# Varying a nanobody against a STAS domain-containing protein

The site on this STAS domain-containing protein from Gemmatimonadota poses a mixed chemical problem. Its helices expose leucine, valine and methionine side chains among acidic and basic residues, so a binder must cover nonpolar surface while accommodating charges of both signs.

Target sequence: MSSIAVVEAPVPSLVAPFRLTSDHRLDFRRASLEALAAAAQAGEPAVSIDLTRTIELDASGLGVLVLLQKRARERGLRTRLVNPARAVREMLQLTRLDSLFELVTLE

Starting nanobody (VHH) sequence: QVQLVESGGGLVQPGGSLRLSCAASRSQFFAILVGWYRQAPGKERESVASHNAFDQTDYADSVKGRFTISRDNAKNTVYLQMNSLKPEDTAVYYCTTIYESTKKYSWGQGTQVTVSS

Predicted complex (target, then binder):
């Protein structure tokens, strides 16, 4: 009973929209903070955002991720970004934000 | 297309200070990153300092504690305060921005900084 993959593989995640942009900013912000609260109450080490289906990320969407990371850090949680596409990872690198997040790739 | 114009370069002795300015033709409110790069003769252009749209700054290790990037959005201007200058800081300094719409670096024409006795 010493498998570590099972706990991390089924990490509860908020699924990000196809376009994490200004049109979805307020709804995603609310959902992200709710996911943070739920993760913290459950004793999870991180709040997770599933970016598997996300093909676009603009400054508004980045702003939500930064806000989430600040709030998670205040509560002692890491912020995981699951399956960020290459375009999303490049946006994080261009803005120098990639080091704030735990980037996770699942098979 | 944005136009970036650097100023404030010049000749200064080691230990001196300079303040570089970069004026932009468009509001930098929509820039997701503003920054300074430099290129010494025979070397590749390297990042010196950056300031993203989320008030986070980053500095090259070689300039930490000596250089400070700042921005004045009302004036569409980015600054680089350079203190305790060393001969190895001699380079052409380029202002850059990345706008959300292009996601590509825009560059100024550069300003020469020479640190020499």
């Amino acid at each position: 009973m010493s498998s570590i993959a099972v706990v991390e593989a089924p990490v509860p995640s908020l699924v990000a929209p196809f376009r994490l942009t200004s049109d979805h900013r307020l709804d995603f912000r609310r959902a992200s903070l709710e996911a943070l609260a739920a993760a913290a109450q459950a004793g999870e080490p991180a709040v997770s955002i599933d970016l598997t289906r996300t093909i676009e990320l603009d400054a508004s969407g980045l702003g939500v991720l930064v806000l989430l990371q600040k709030r998670a850090r205040e509560r002692g949680l890491r912020t995981r970004l699951v399956n960020p596409a290459r375009a999303v990872r490049e946006m994080l690198q261009l803005t120098r934000l990639d080091s704030l997040f735990e980037l996770v790739t699942l098979e | 297309q944005v136009q970036l114009v650097e100023s404030g370069g010049g000749l200064v002795q080691p230990g001196g200070s300079l303040r570089l300015s970069c004026a932009a033709s468009r509001s930098q409110f929509f820039a997701i990153l503003v920054g300074w790069y430099r290129q010494a003769p025979g070397k590749e252009r390297e990042s010196v300092a950056s300031h993203n749209a989320f008030d986070q700054t980053d500095y090259a290790d070689s300039v930490k504690g000596r250089f400070t990037i700042s921005r004045d959005n009302a004036k569409n201007t980015v600054y680089l305060q350079m203190n305790s200058l060393k001969p190895e800081d001699t380079a052409v300094y380029y202002c850059t921005t990345i706008y959300e719409s292009t996601k590509k670096y825009s560059w100024g024409q550069g300003t020469q900084v020479t640190v020499s006795s």

Residues are numbered sequentially along each chain, without an antibody numbering scheme. All structures and outcomes come from a prediction model and its scoring of the interface, and none is confirmed by experiment. Each round mutates the best design so far, called the reference, and is compared with it.

## Round 1: F30G

Replacing the binder's F30 with glycine is expected to enhance affinity, and G30 enters the reference. Neither residue at this CDR1 position makes a lasting contact with the target, so contacts do not explain the gain. Glycine may let the loop adopt a more suitable shape.

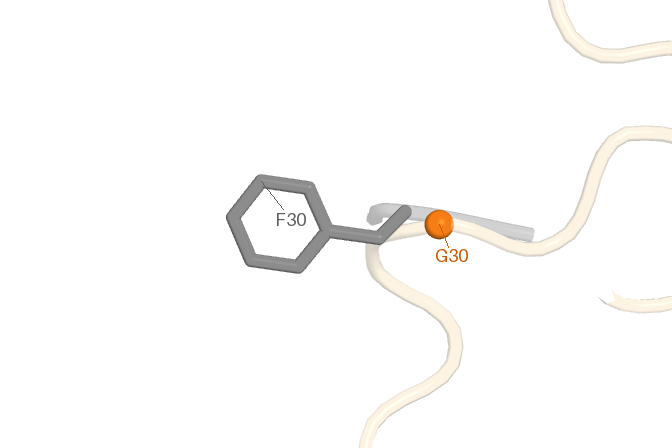
F30G, with the old side chain gray and the new residue orange; target residues, blue in close-ups, are too distant to appear here. Only one of the repeated predictions is pictured each time, with dashes for its possible hydrogen bonds; a bond that most other predictions lack is treated as absent in the text.

## Round 2: Q56E and E100Y

With Q56E in CDR2 and E100Y in CDR3, the nanobody is predicted to bind far more weakly, and the reference stands. Binder Q56 rests against target L97, while binder E100 touches target D58 and A59 and hydrogen-bonds to the A59 backbone. The variant cannot be placed reliably. A new charge beside leucine, loss of the hydrogen bond, or both could be responsible.

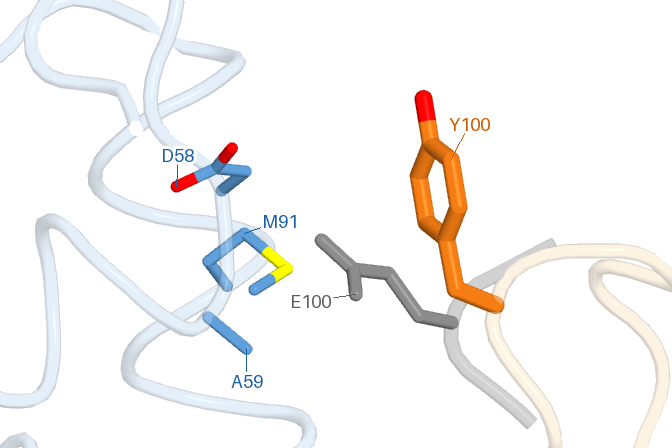
E100Y overlaid on the reference pose, with target D58, A59 and M91.

## Round 3: F54E and E100V

The pair F54E and E100V is far inferior by the score and is dropped. In the reference, the CDR2 ring of F54 lies against target A59, L62, G63, V66, T95 and L97. No dependable pose emerges for the variant. Burying a carboxylate on this largely nonpolar patch is probably costly, though the valine may contribute too.

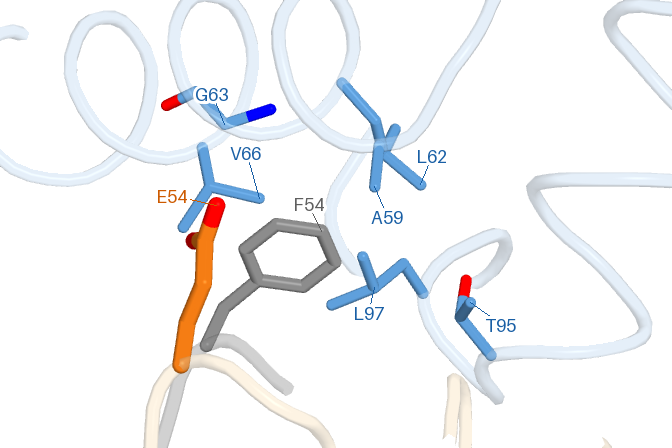
F54E overlaid on the reference pose, among target A59, L62, G63, V66, T95 and L97.

## Round 4: F54Y and I98F

Combining F54Y with I98F is expected to reduce affinity sharply, so neither is kept. Binder I98, in CDR3, only grazes target L94, whereas F54 is closely surrounded. Both mutations add bulk, and the variant's placement becomes uncertain. Crowding at either position is a plausible cause.

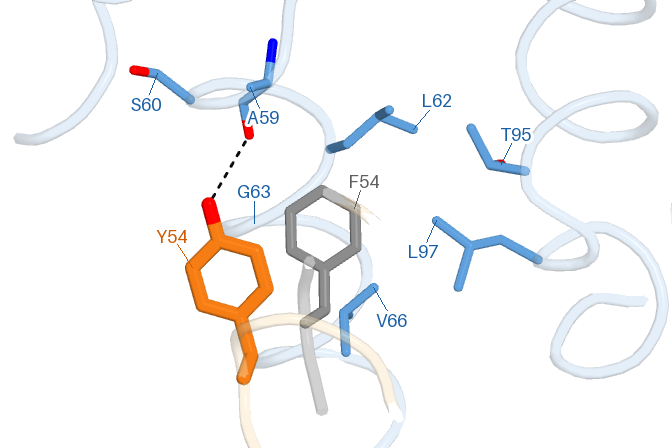
F54Y beside target A59, S60, L62, G63, V66, T95 and L97.

## Round 5: Q56Y and I98V

The variant carrying Q56Y and I98V is predicted to bind more tightly and becomes the reference. Where glutamine meets only target L97, Y56 spreads across target V66, K70, L97 and L100. Binder V98 also settles against target L94. The ring's broader coverage is an appealing explanation, but the two mutations share the result.

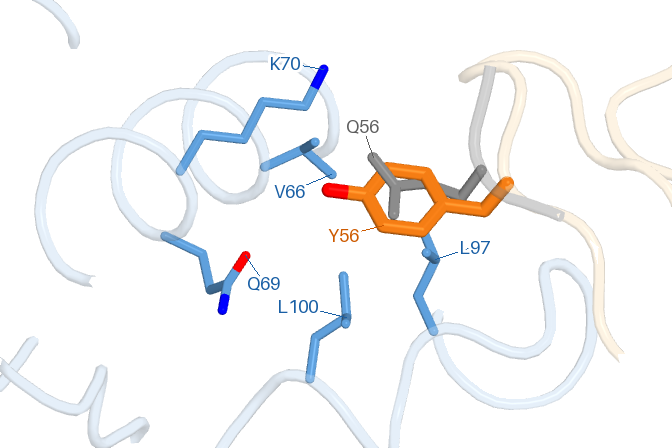
Q56Y with target V66, Q69, K70, L97 and L100.

## Round 6: E100N and K103V

Together, E100N and K103V are far inferior by the score, leaving the reference unchanged. Binder E100 contacts target D58, A59 and M91, and K103, also in CDR3, leans on target L94. The variant has no trustworthy pose. Removing the negative charge next to target D58 might seem helpful, but any such benefit is outweighed in this pair.

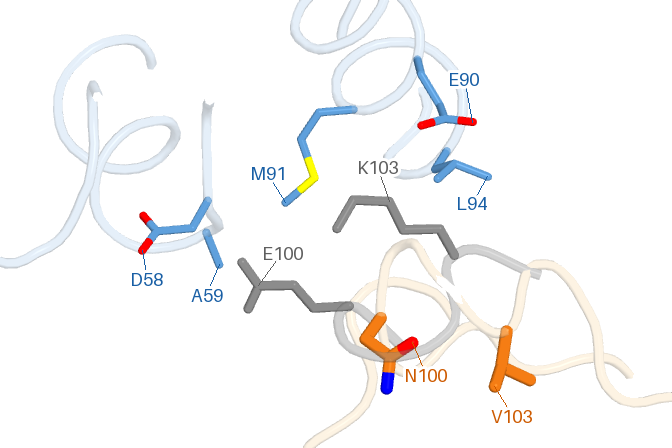
E100N and K103V overlaid on the reference pose, with target D58, A59, E90, M91 and L94.

## Round 7: N52T and Y56Q

The CDR2 mutations N52T and Y56Q are expected to reduce affinity and are set aside. Binder N52 touches target T95 and hydrogen-bonds to its backbone, whereas T52 contacts target L97 instead. Q56 keeps target V66, L97 and L100 but loses K70. Either loss could matter, and a new hydrogen bond from binder Y105 to the target L94 backbone apparently does not compensate.

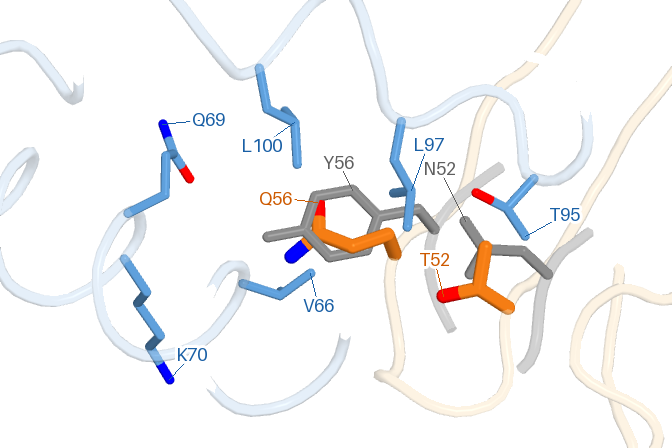
Y56Q and N52T with target V66, Q69, K70, T95, L97 and L100.

## Round 8: Q28L and V98I

Q28L with V98I is superior by the score, and both pass into the reference. Position 28 in CDR1 has no stable target contact before or after, and the restored I98 only brushes target L94. Elsewhere, binder I32 trades target M91 for L94, and framework S47 gains a hydrogen bond to target R96. The benefit may be indirect and cannot be assigned to either mutation.

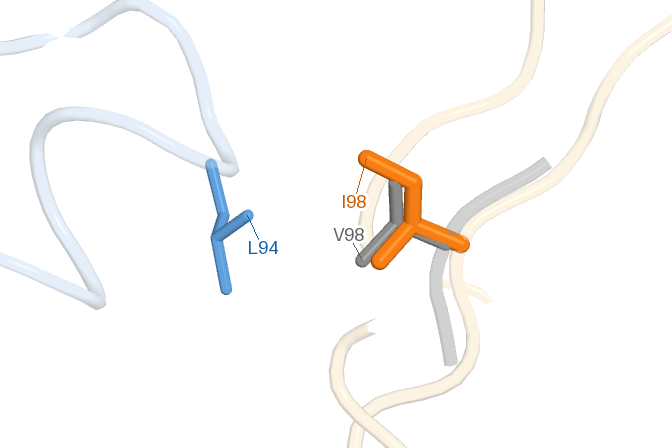
V98I next to target L94.

## Round 9: Y56I and K103R

Y56I plus K103R leaves predicted affinity about the same, so the reference stays. I56 only skims the tyrosine's partners. R103 leaves target L94 for M91 and hydrogen-bonds to the target L57 backbone. Binder I32 shifts from target L94 to M91, and framework Y37 and S47 lose their hydrogen bonds to target R96. Gains and losses may cancel.

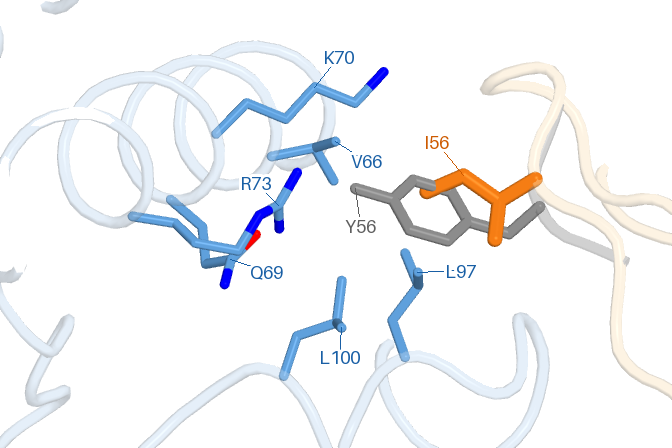
Y56I with target V66, Q69, K70, R73, L97 and L100.

## Round 10: I98D

The single mutation I98D is expected to reduce affinity greatly and is discarded. Isoleucine makes only glancing contact with target L94, yet with aspartate the model finds no convincing arrangement. A carboxylate probably loses water here without gaining a partner. Even a light contact can mark a place where charge is unwelcome.

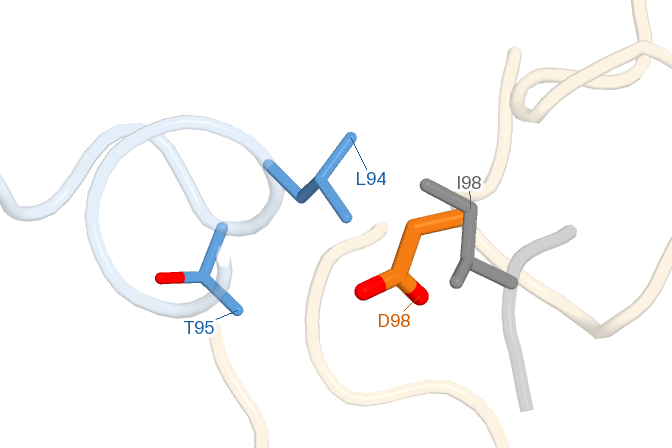
I98D near target L94 and T95.

## Round 11: F54Y and E100R

A nanobody with F54Y and E100R is predicted to bind much more weakly, and the reference holds. Arginine could in principle pair with target D58, but it cannot accept a backbone hydrogen bond as glutamate can at target A59. Tyrosine again brings a hydroxyl to the patch around binder F54. Without a reliable pose, both explanations remain open.

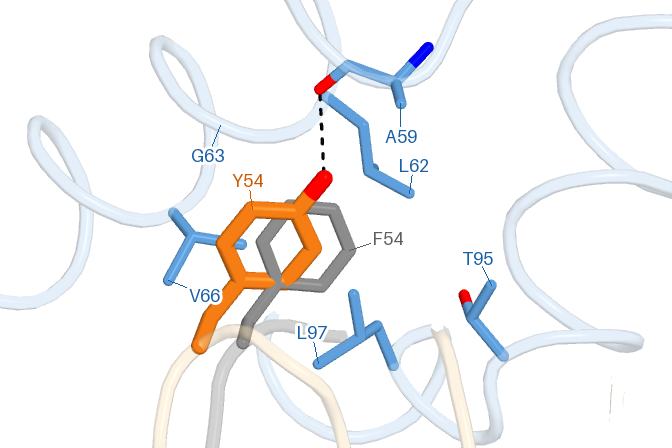
F54Y among target A59, L62, G63, V66, T95 and L97.

## Round 12: Y56I and I98V

By the score, Y56I with I98V is about level with the reference and is not adopted. I56 lightly touches target V66, L97 and L100 and loses K70, while binder V98 and Y105 rest on target L94. Binder Y37 and S47 again release target R96, which suggests that those hydrogen bonds are dispensable or readily offset.

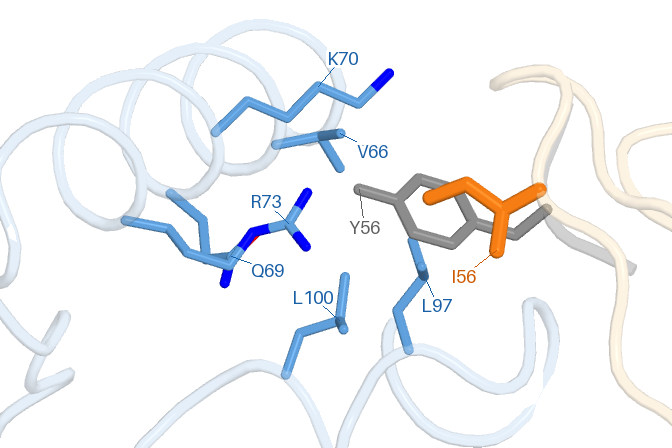
Y56I beside target V66, Q69, K70, R73, L97 and L100.

## Round 13: L33N

L33N, in CDR1, is expected to leave affinity essentially unchanged, and the reference keeps leucine. L33 grazes target L94, T95 and R96. Asparagine hydrogen-bonds to the target L94 backbone and sits against T95, while binder F54 loses its T95 contact. A polar group seems acceptable here because it finds a partner.

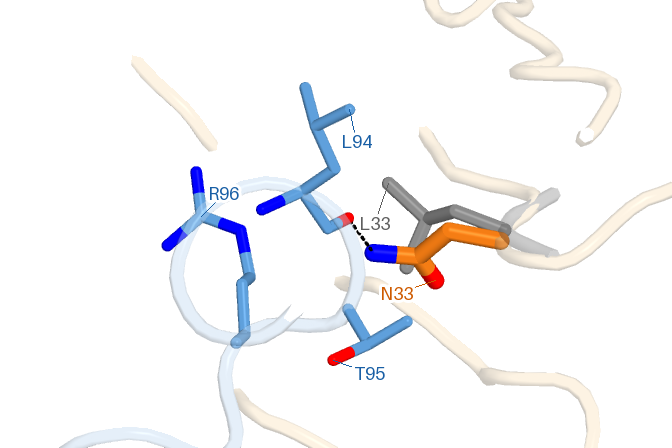
L33N with target L94, T95 and R96.

## Round 14: S50P and Y56I

With S50P and Y56I, the nanobody is predicted to bind about as tightly, and neither mutation is retained. In CDR2, P50 makes fuller contact with target R96 than serine does. I56 makes lighter contact than tyrosine, and binder F54 loses target T95. The added packing may balance these losses.

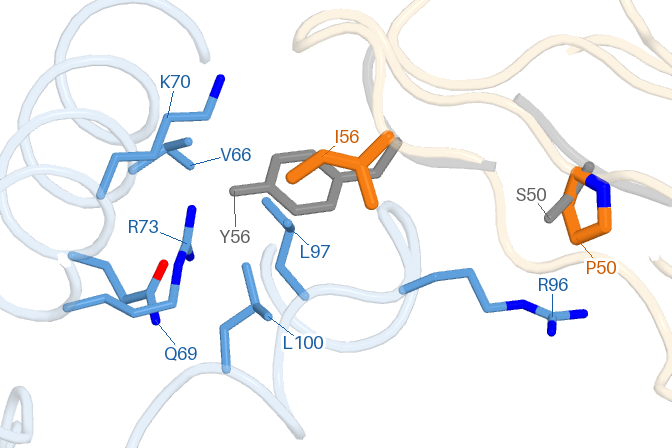
Y56I and S50P with target V66, Q69, K70, R73, R96, L97 and L100.

## Round 15: F54K and E100D

F54K together with E100D is far inferior by the score and goes no further. The variant's binding geometry is unresolved. Lysine brings charge to the nonpolar patch around target L62 and V66, while aspartate keeps glutamate's charge but may be too short to reach the target A59 backbone. Either could account for the drop.

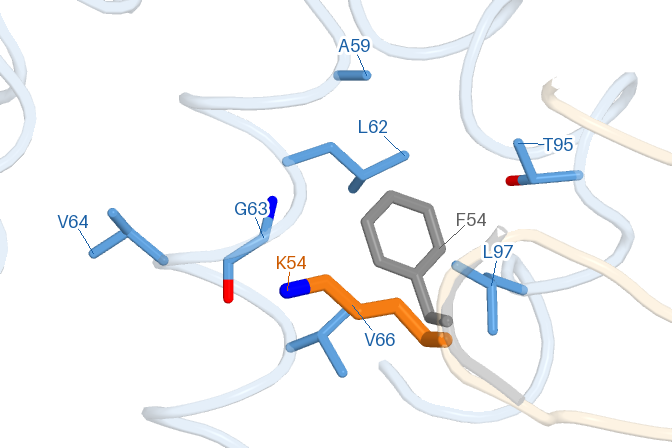
F54K overlaid on the reference pose, with target A59, L62, G63, V64, V66, T95 and L97.

## Round 16: L33N and Y56I

Pairing L33N with Y56I makes little difference to predicted affinity, so the reference remains. N33 again bonds to the target L94 backbone and touches T95, while I56 retains only target L97. The framework bonds to target R96 disappear, as does binder F54's contact with target T95. The contacts do not fully explain why these losses cost so little.

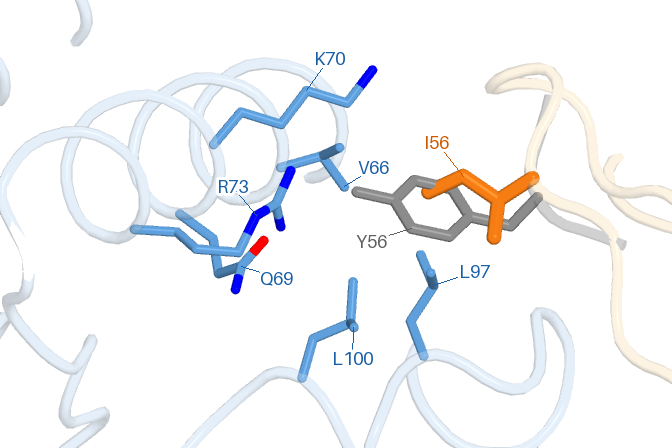
Y56I near target V66, Q69, K70, R73, L97 and L100.

## Round 17: L33V

The L33V variant is predicted to bind more weakly and is not kept. Valine replaces leucine's light contacts with packing against target T95 alone. Binder I32 loses target L94 and binder F54 loses target T95, though each loss also occurs in neutral variants. Valine may suffer from having neither leucine's reach nor asparagine's hydrogen bond.

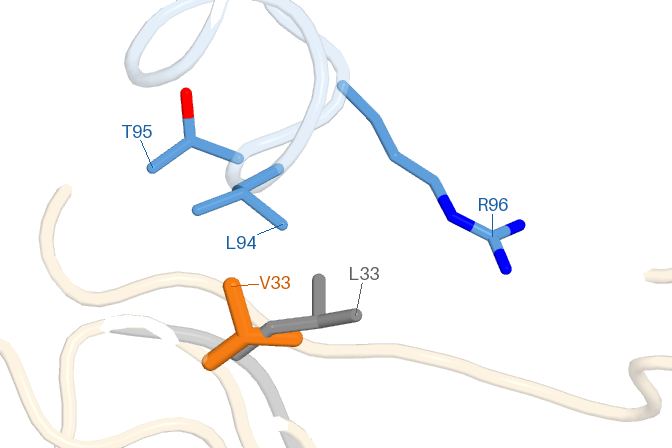
L33V with target L94, T95 and R96.

## Round 18: K103I

On its own, K103I is expected to reduce affinity severely, and lysine stays. K103 lies along target L94, whereas the isoleucine variant yields no credible pose. Nonpolar character alone therefore seems insufficient. A long, flexible, positive side chain may suit the surroundings of target E90, although no salt bridge is seen.

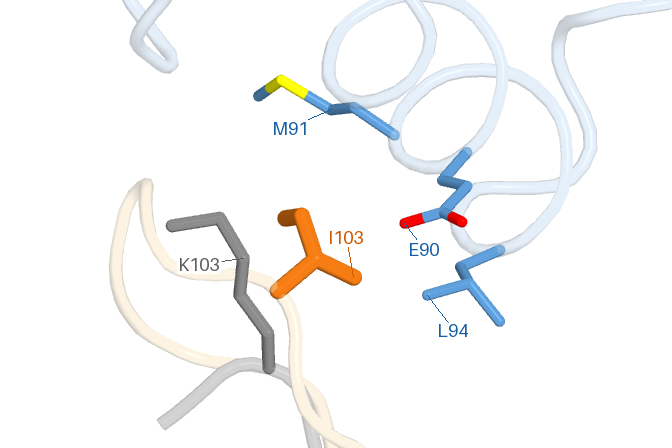
K103I with target E90, M91 and L94.

## What this target wants from a binder

The best design overall is the reference from round 8, which differs from the start by Q28L, F30G and Q56Y. It is far superior to the start by the score, and its interface is predicted with moderate confidence.

Final sequence: QVQLVESGGGLVQPGGSLRLSCAASRSLFGAILVGWYRQAPGKERESVASHNAFDYTDYADSVKGRFTISRDNAKNTVYLQMNSLKPEDTAVYYCTTIYESTKKYSWGQGTQVTVSS

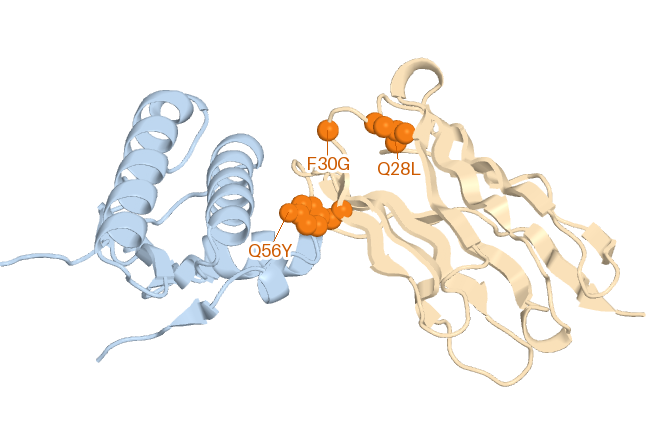
The final complex, with the target pale blue, the binder pale orange and the side chains that differ from the start as orange spheres.

The predictions favor nonpolar coverage from CDR2, with F54 on the patch around target L62, V66 and L97, and tyrosine at binder position 56 extending toward target K70 and L100. Isoleucine at 56 is tolerated in every pairing tried. Around these sit polar contacts: binder N52 with the target T95 backbone, and binder E100 with the target A59 backbone. Every variant that replaces F54 or E100 is far inferior by the score, so both are best retained, although neither is ever changed alone.

Near target L94, the predictions favor isoleucine or valine at binder position 98, leucine or asparagine at 33, and a long, positive side chain at 103. The clearest things to avoid, each tested singly, are aspartate at 98, isoleucine at 103 and, less severely, valine at 33.

In the final model, target R96 forms a salt bridge with the binder's own D58 and hydrogen bonds with framework Y37 and S47, though variants lacking those hydrogen bonds can score about as well. The favored design also carries L28 and G30 in CDR1, neither with a steady target contact, so positions outside the contact surface deserve attention too.